# Fitting a minibinder to a DUF4352 domain

How does a small protein hold a surface where oily side chains, charges and bare backbone lie side by side? This site, on a DUF4352 domain-containing protein from Peribacillus, presents methionines and phenylalanines bordered by acids, lysines and the edge of a strand. Covering the nonpolar part means finding partners for the polar groups nearby.

Target: MNETLNVGLIEVNIKEMKVMHATPDYSMIDFFHGYTHDEDFDIVKVNVEIKNNSDKKIKFSPVAFLETDRGEHLTWEDEIYLEELTGEIEGNSSKSGNIGFILNDGNIKGISVMSSDAVNDEGKVLAKGKSAEVAF

Starting binder, 91 residues: MKLIKDKLSNGKYKMELESDGDKITVTIYEDEDGELSVYVESDDGELSEEEAKEIFILVLKVMSDRGIFLGKAKLPSEDGIKLFTLKPLNQ

The binder lays its first helix across the site and pairs its fifth strand with the target's backbone. All structures and binding outcomes here are computed, not measured. Each mutant is built on, and compared with, the current lead, and every substitution is in the binder.

## The start of the helix

What does E49L do at the helix's near end?

Prediction: Binding is stronger. E49 sits close to the like charge of target D30, whereas leucine packs against target F31. Trading repulsion for nonpolar contact probably explains the gain. This mutant becomes the current lead.

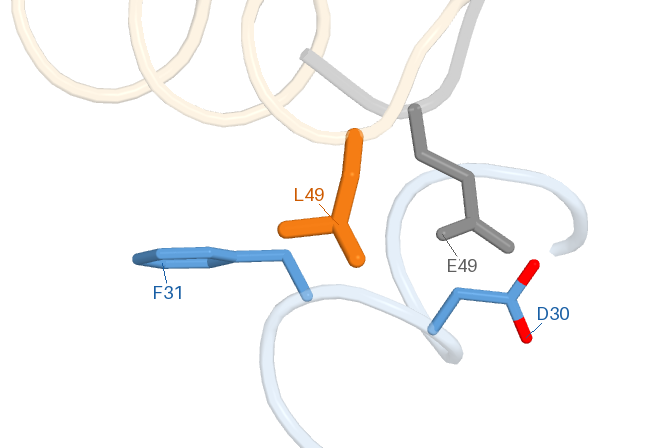
E49L beside target D30 and F31, with the old side chain gray, the new one orange and target residues blue. Here and below, any dashes link polar atoms that lie close in one sampled model; the text counts only contacts that most of the models share.

How about A52K, K53R and F56L together, further along the helix?

Prediction: Affinity is essentially unchanged. K52 adds a salt bridge to target D30, while R53 loses the lysine's bridge to target E84. L56 keeps target F32 and L82 and picks up F31, but gives up M28 and I43. Gains and losses may cancel, and the current lead stays.

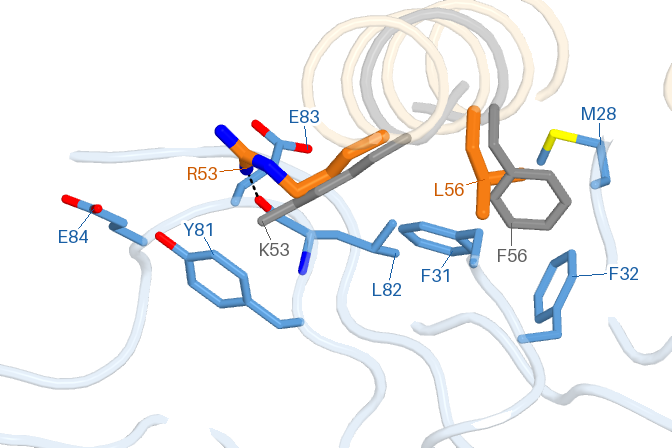
K53R and F56L among target M28, F31, F32 and L82.

## The paired strand and the neighboring helix

What happens with L86H, in the paired strand?

Prediction: Binding is much weaker. Leucine rests on target M20 and A22. With histidine the binder shifts, and this residue meets target Y26 instead. A polar ring seems ill suited to the leucine's nonpolar seat.

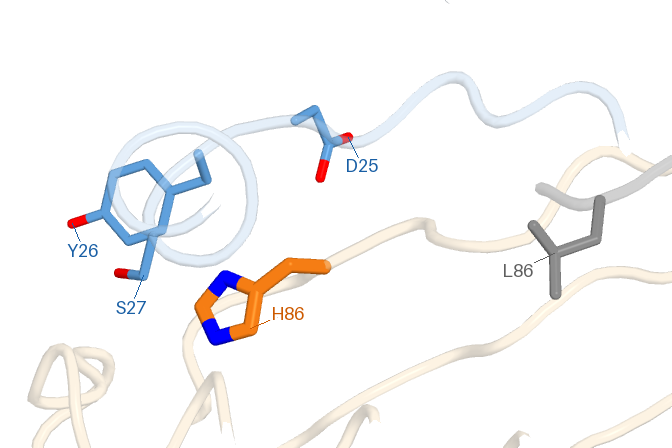
L86H near target D25, Y26 and S27, with the old binder laid onto the new pose.

What follows from A52S and V62P in the helix, with R66G in the loop beyond?

Prediction: The set is expected to reduce affinity. S52 keeps alanine's contact with target M28 and adds a hydrogen bond to target S27. Positions 62 and 66 have no steady hold on the target before or after, so contacts explain little. Proline may disturb the helix, though its effect is not isolated.

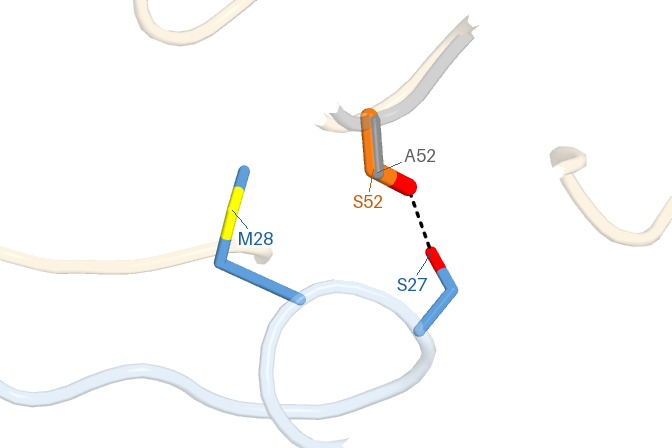
A52S next to target S27 and M28.

How does L86F fare, with a nonpolar ring in the strand?

Prediction: Affinity falls steeply. Phenylalanine still touches target M20 and A22, but elsewhere binder L47, L60 and I81 lose contacts as others form. Taken with the histidine, this suggests that the spot selects for leucine's size and shape as well as its oiliness.

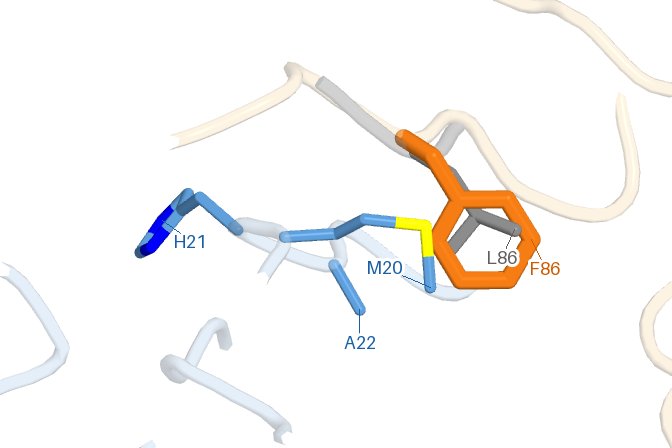
L86F against target M20, H21 and A22.

What if F56V in the helix joins L83G and L86K in the strand?

Prediction: The combination is very harmful, and no reliable pose emerges. In the current lead, F56 and L83 both cover target M28. These substitutions shrink that cover and put a charge where L86 meets target M20 and A22. Any of them could be responsible.

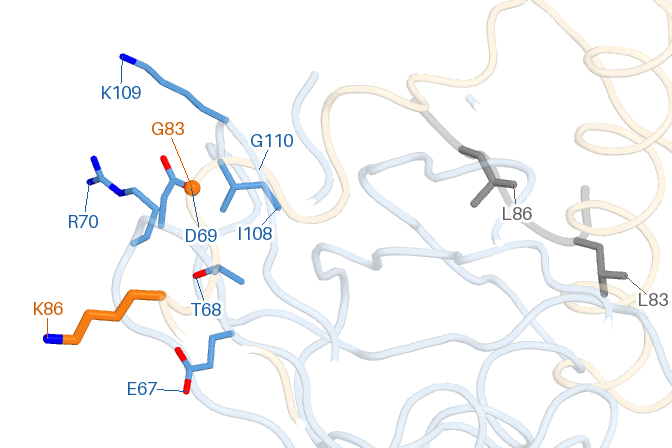
L86K and L83G, with the mutant laid onto the earlier design's pose and target E67 to R70 and I108 to G110 drawn.

## The nonpolar center and its borders

What does F56L do by itself?

Prediction: Binding is far weaker, and the model cannot place the binder with confidence. The phenylalanine spans target M28, F32, I43 and L82, a space leucine probably underfills. The same substitution is tolerated alongside A52K and K53R, so those neighbors may compensate.

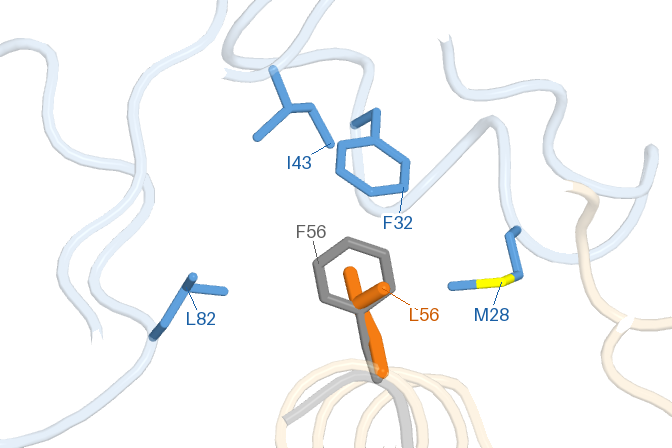
F56L amid target M28, F32, I43 and L82.

What comes of F84Y and P88M in the strand, plus N90W just past it?

Prediction: Affinity drops sharply, with no trustworthy pose to inspect. In the current lead, F84 lies on target M28, P88 grazes target V19 and M20, and N90 hydrogen-bonds to the backbone of target I108. Added bulk or the loss of asparagine's amide might matter, but the causes cannot be separated.

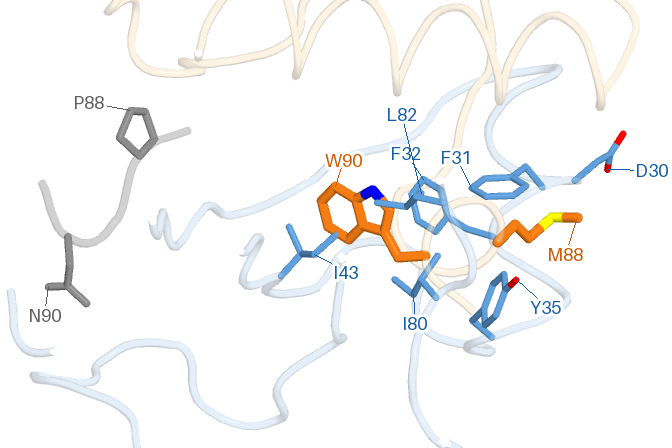
N90W and P88M, with the mutant laid onto the earlier design's pose and target D30, F31, F32 and Y35 among the residues drawn.

How does the binder take L47E in a loop, S64K in the helix and I81M in the strand?

Prediction: They greatly diminish binding. The pose shifts, position 47 leaves target S27, and position 81 leaves target Y26. The small S64 hydrogen-bonds to target E16 and K45, whereas lysine only brushes target K45 and N47. A long cation beside the target's lysine is one plausible culprit.

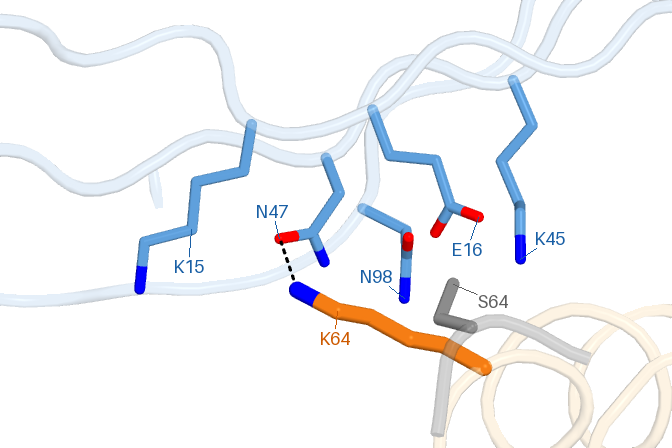
S64K near target E16, K45, N47 and N98.

And L60Y in the helix, paired with L83M in the strand?

Prediction: Binding weakens markedly. L60 packs against target K45 and N98, while tyrosine leaves N98 and reaches target M20, I43 and L82. M83 preserves the backbone bond to target D25 and the contact with target M28. Binder L47, I81 and F84 all lose packing, so the larger ring may be prying the partners apart.

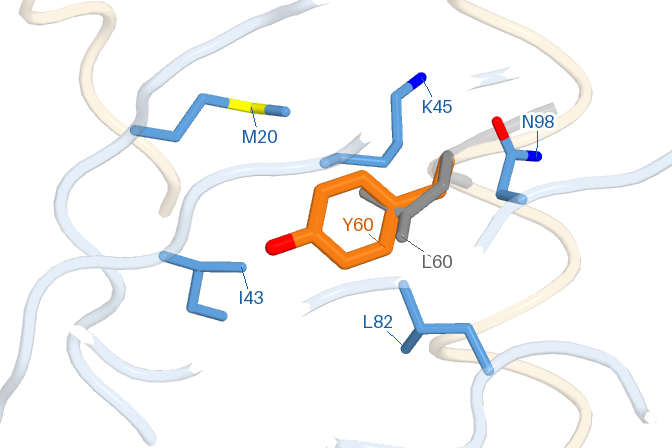
L60Y among target M20, I43, K45, L82 and N98.

## The later turns of the helix

What is the effect of I57A with K61R, a turn apart?

Prediction: The pair boosts binding. Alanine keeps the contact with target L82 but releases target E83. In the current lead K61 only skims target N98, whereas arginine forms a salt bridge with target E83 and a hydrogen bond to the backbone of target S96. The smaller neighbor may give it room, though neither substitution is tested alone. Both enter the current lead.

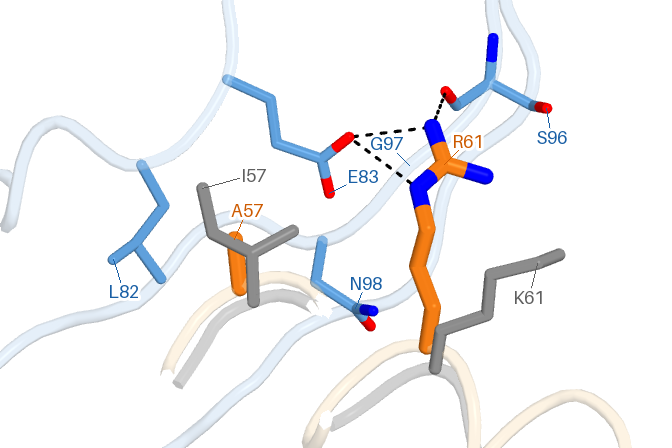
K61R and I57A beside target L82, E83 and S96.

What about L60Y combined with L89T, in the binder's tail?

Prediction: Affinity is much lower, and the pose is unresolved. L89 normally bonds to the backbone of target V19 and nestles among target M20, H21 and D42, which threonine may be too short to cover. L60Y appears in both this mutant and the L83M one, making it suspect without proving it the cause.

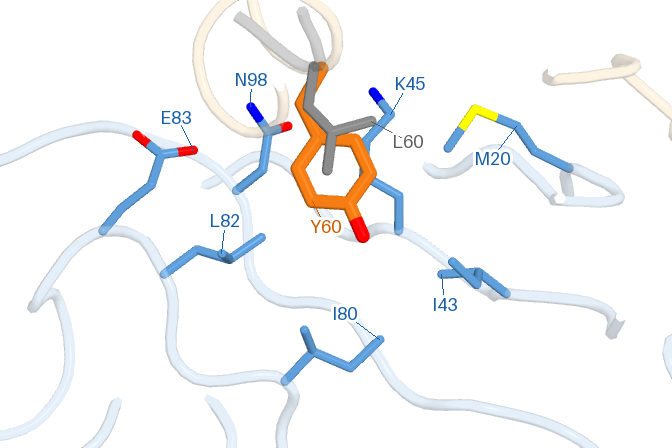
L60Y with target M20, I43, K45 and N98 nearby.

Where do F56Y, L60K and F84Y take the design?

Prediction: Binding is severely diminished, and no dependable complex forms in the model. Both phenylalanines contact target M28, and each now carries a hydroxyl that may be costly to bury. Lysine at 60 would also face the like charge of target K45. These explanations remain entangled.

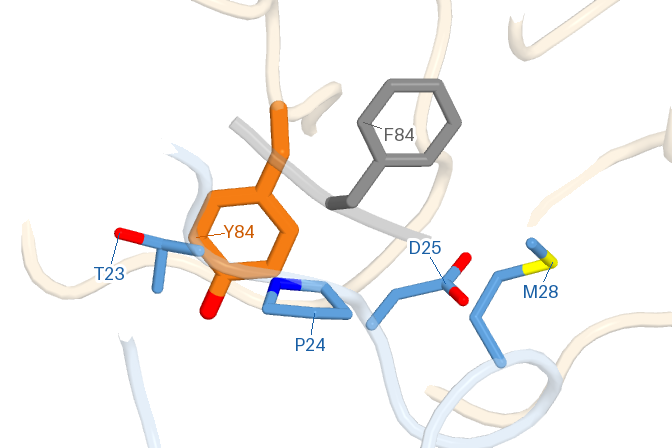
F84Y near target T23, P24, D25 and M28.

What do K53R and M63D in the helix do, together with K82L in the strand?

Prediction: Affinity rises. R53 retains target F31 and L82, adds target Y81, and hydrogen-bonds to the backbone of target L82. D63 exchanges methionine's packing on target M20 for salt bridges with target K18 and K45. Binder position 82 stays marginal to target D25 and Y26. Matching an acid to the lysines is an appealing explanation, but credit belongs to the set, which passes into the current lead.

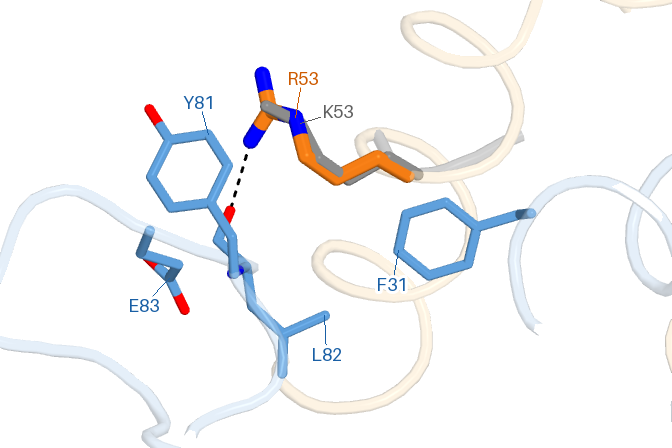
K53R alongside target F31, Y81 and L82.

## The rim around the target's Y26 and S27

What results from A52K in the helix, F69P in a loop and I81K in the strand?

Prediction: The mutant is harmless but no stronger. K52 bridges to target D30 and bonds to the backbone of target S27. Meanwhile position 81, V40 and G45 of the binder lose target Y26, and binder L47 loses target S27, perhaps offsetting the gain. Position 69 stays off the interface. The current lead is retained.

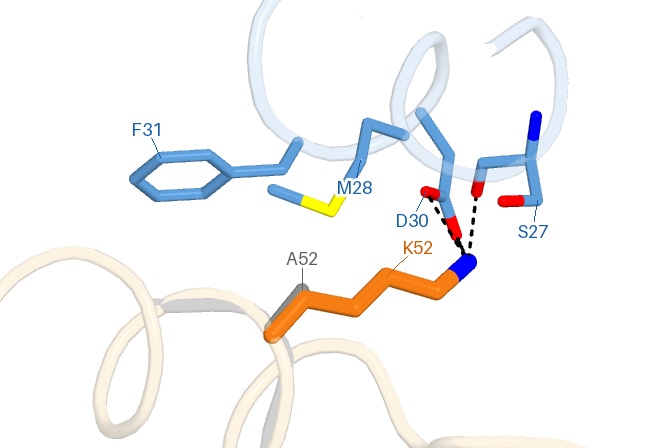
A52K near target S27, M28, D30 and F31.

What if I81K comes instead with E46T in a loop and V62A in the helix?

Prediction: Binding holds about level. This time K81 packs on target Y26 as isoleucine does, presumably through its hydrocarbon stem. Position 46 touches the target only lightly with either residue, and 62 makes no lasting contact. None of these is kept.

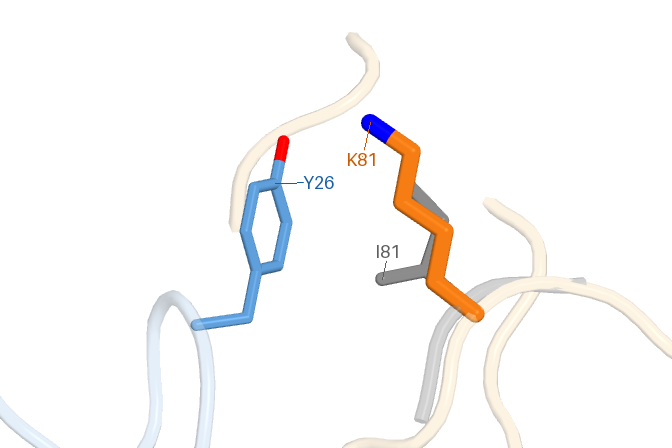
I81K beside target Y26.

How do E41I, in the fourth strand, A52K and V62A combine?

Prediction: Affinity hardly moves. Positions 41 and 62 stay clear of the target. K52 again bridges to target D30, and again binder V40, G45 and L47 let go of target Y26 and S27. The lysine seems to swap one grip for another, and the current lead stands.

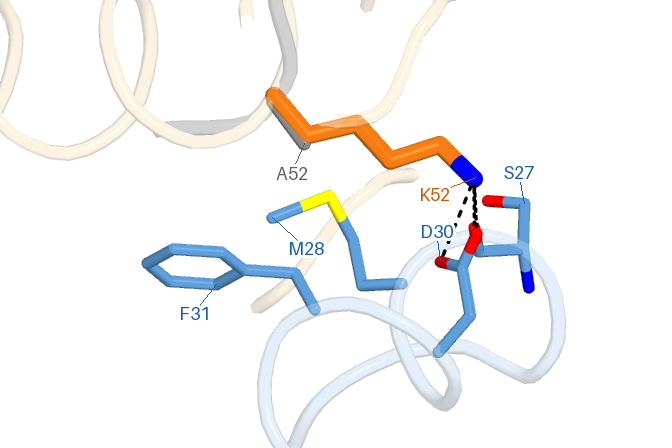
A52K with target S27, M28, D30 and F31.

## What this target wants

The best design carries E49L, K53R, I57A, K61R, M63D and K82L. Its modelled interface is confident, and its predicted binding is far stronger than the starting binder's.

Final binder: MKLIKDKLSNGKYKMELESDGDKITVTIYEDEDGELSVYVESDDGELSLEEAREIFALVLRVDSDRGIFLGKAKLPSEDGILLFTLKPLNQ

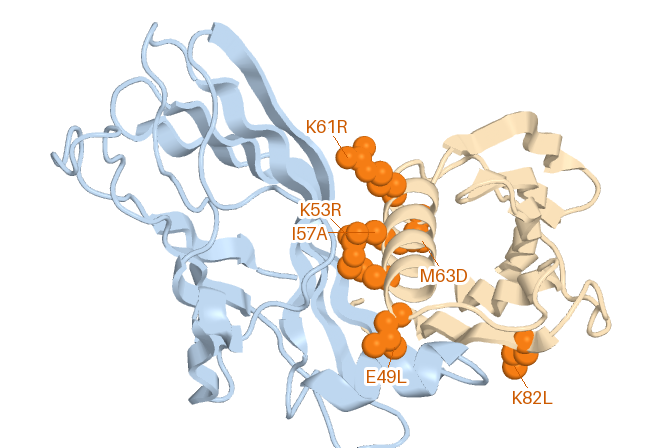
The final complex, with the target pale blue, the binder pale orange and side chains that differ from the start as orange spheres.

The predictions favor a closely fitted nonpolar center: binder F56 among target M28, F32, I43 and L82, and binder L86 on target M20 and A22. Single substitutions support both choices. Combined mutants argue, less directly, for keeping binder L60, L83, F84 and L89, with a small hydrogen-bonding serine at 64. Binder residues 83, 85, 87 and 89 supply the backbone pairing along the target's edge.

Around that center, the models favor leucine at 49 beside target F31, arginine at 53 by target Y81 and L82, alanine at 57 with arginine at 61 facing target E83, and aspartate at 63 between target K18 and K45. Of these, only L49 is tested alone.

The predictions advise against an acid at 49 next to target D30, rings at 86 and, more tentatively, bulk at 60 or lysines facing target K45. A new salt bridge at the rim brings no predicted benefit when neighboring contacts are lost along with it.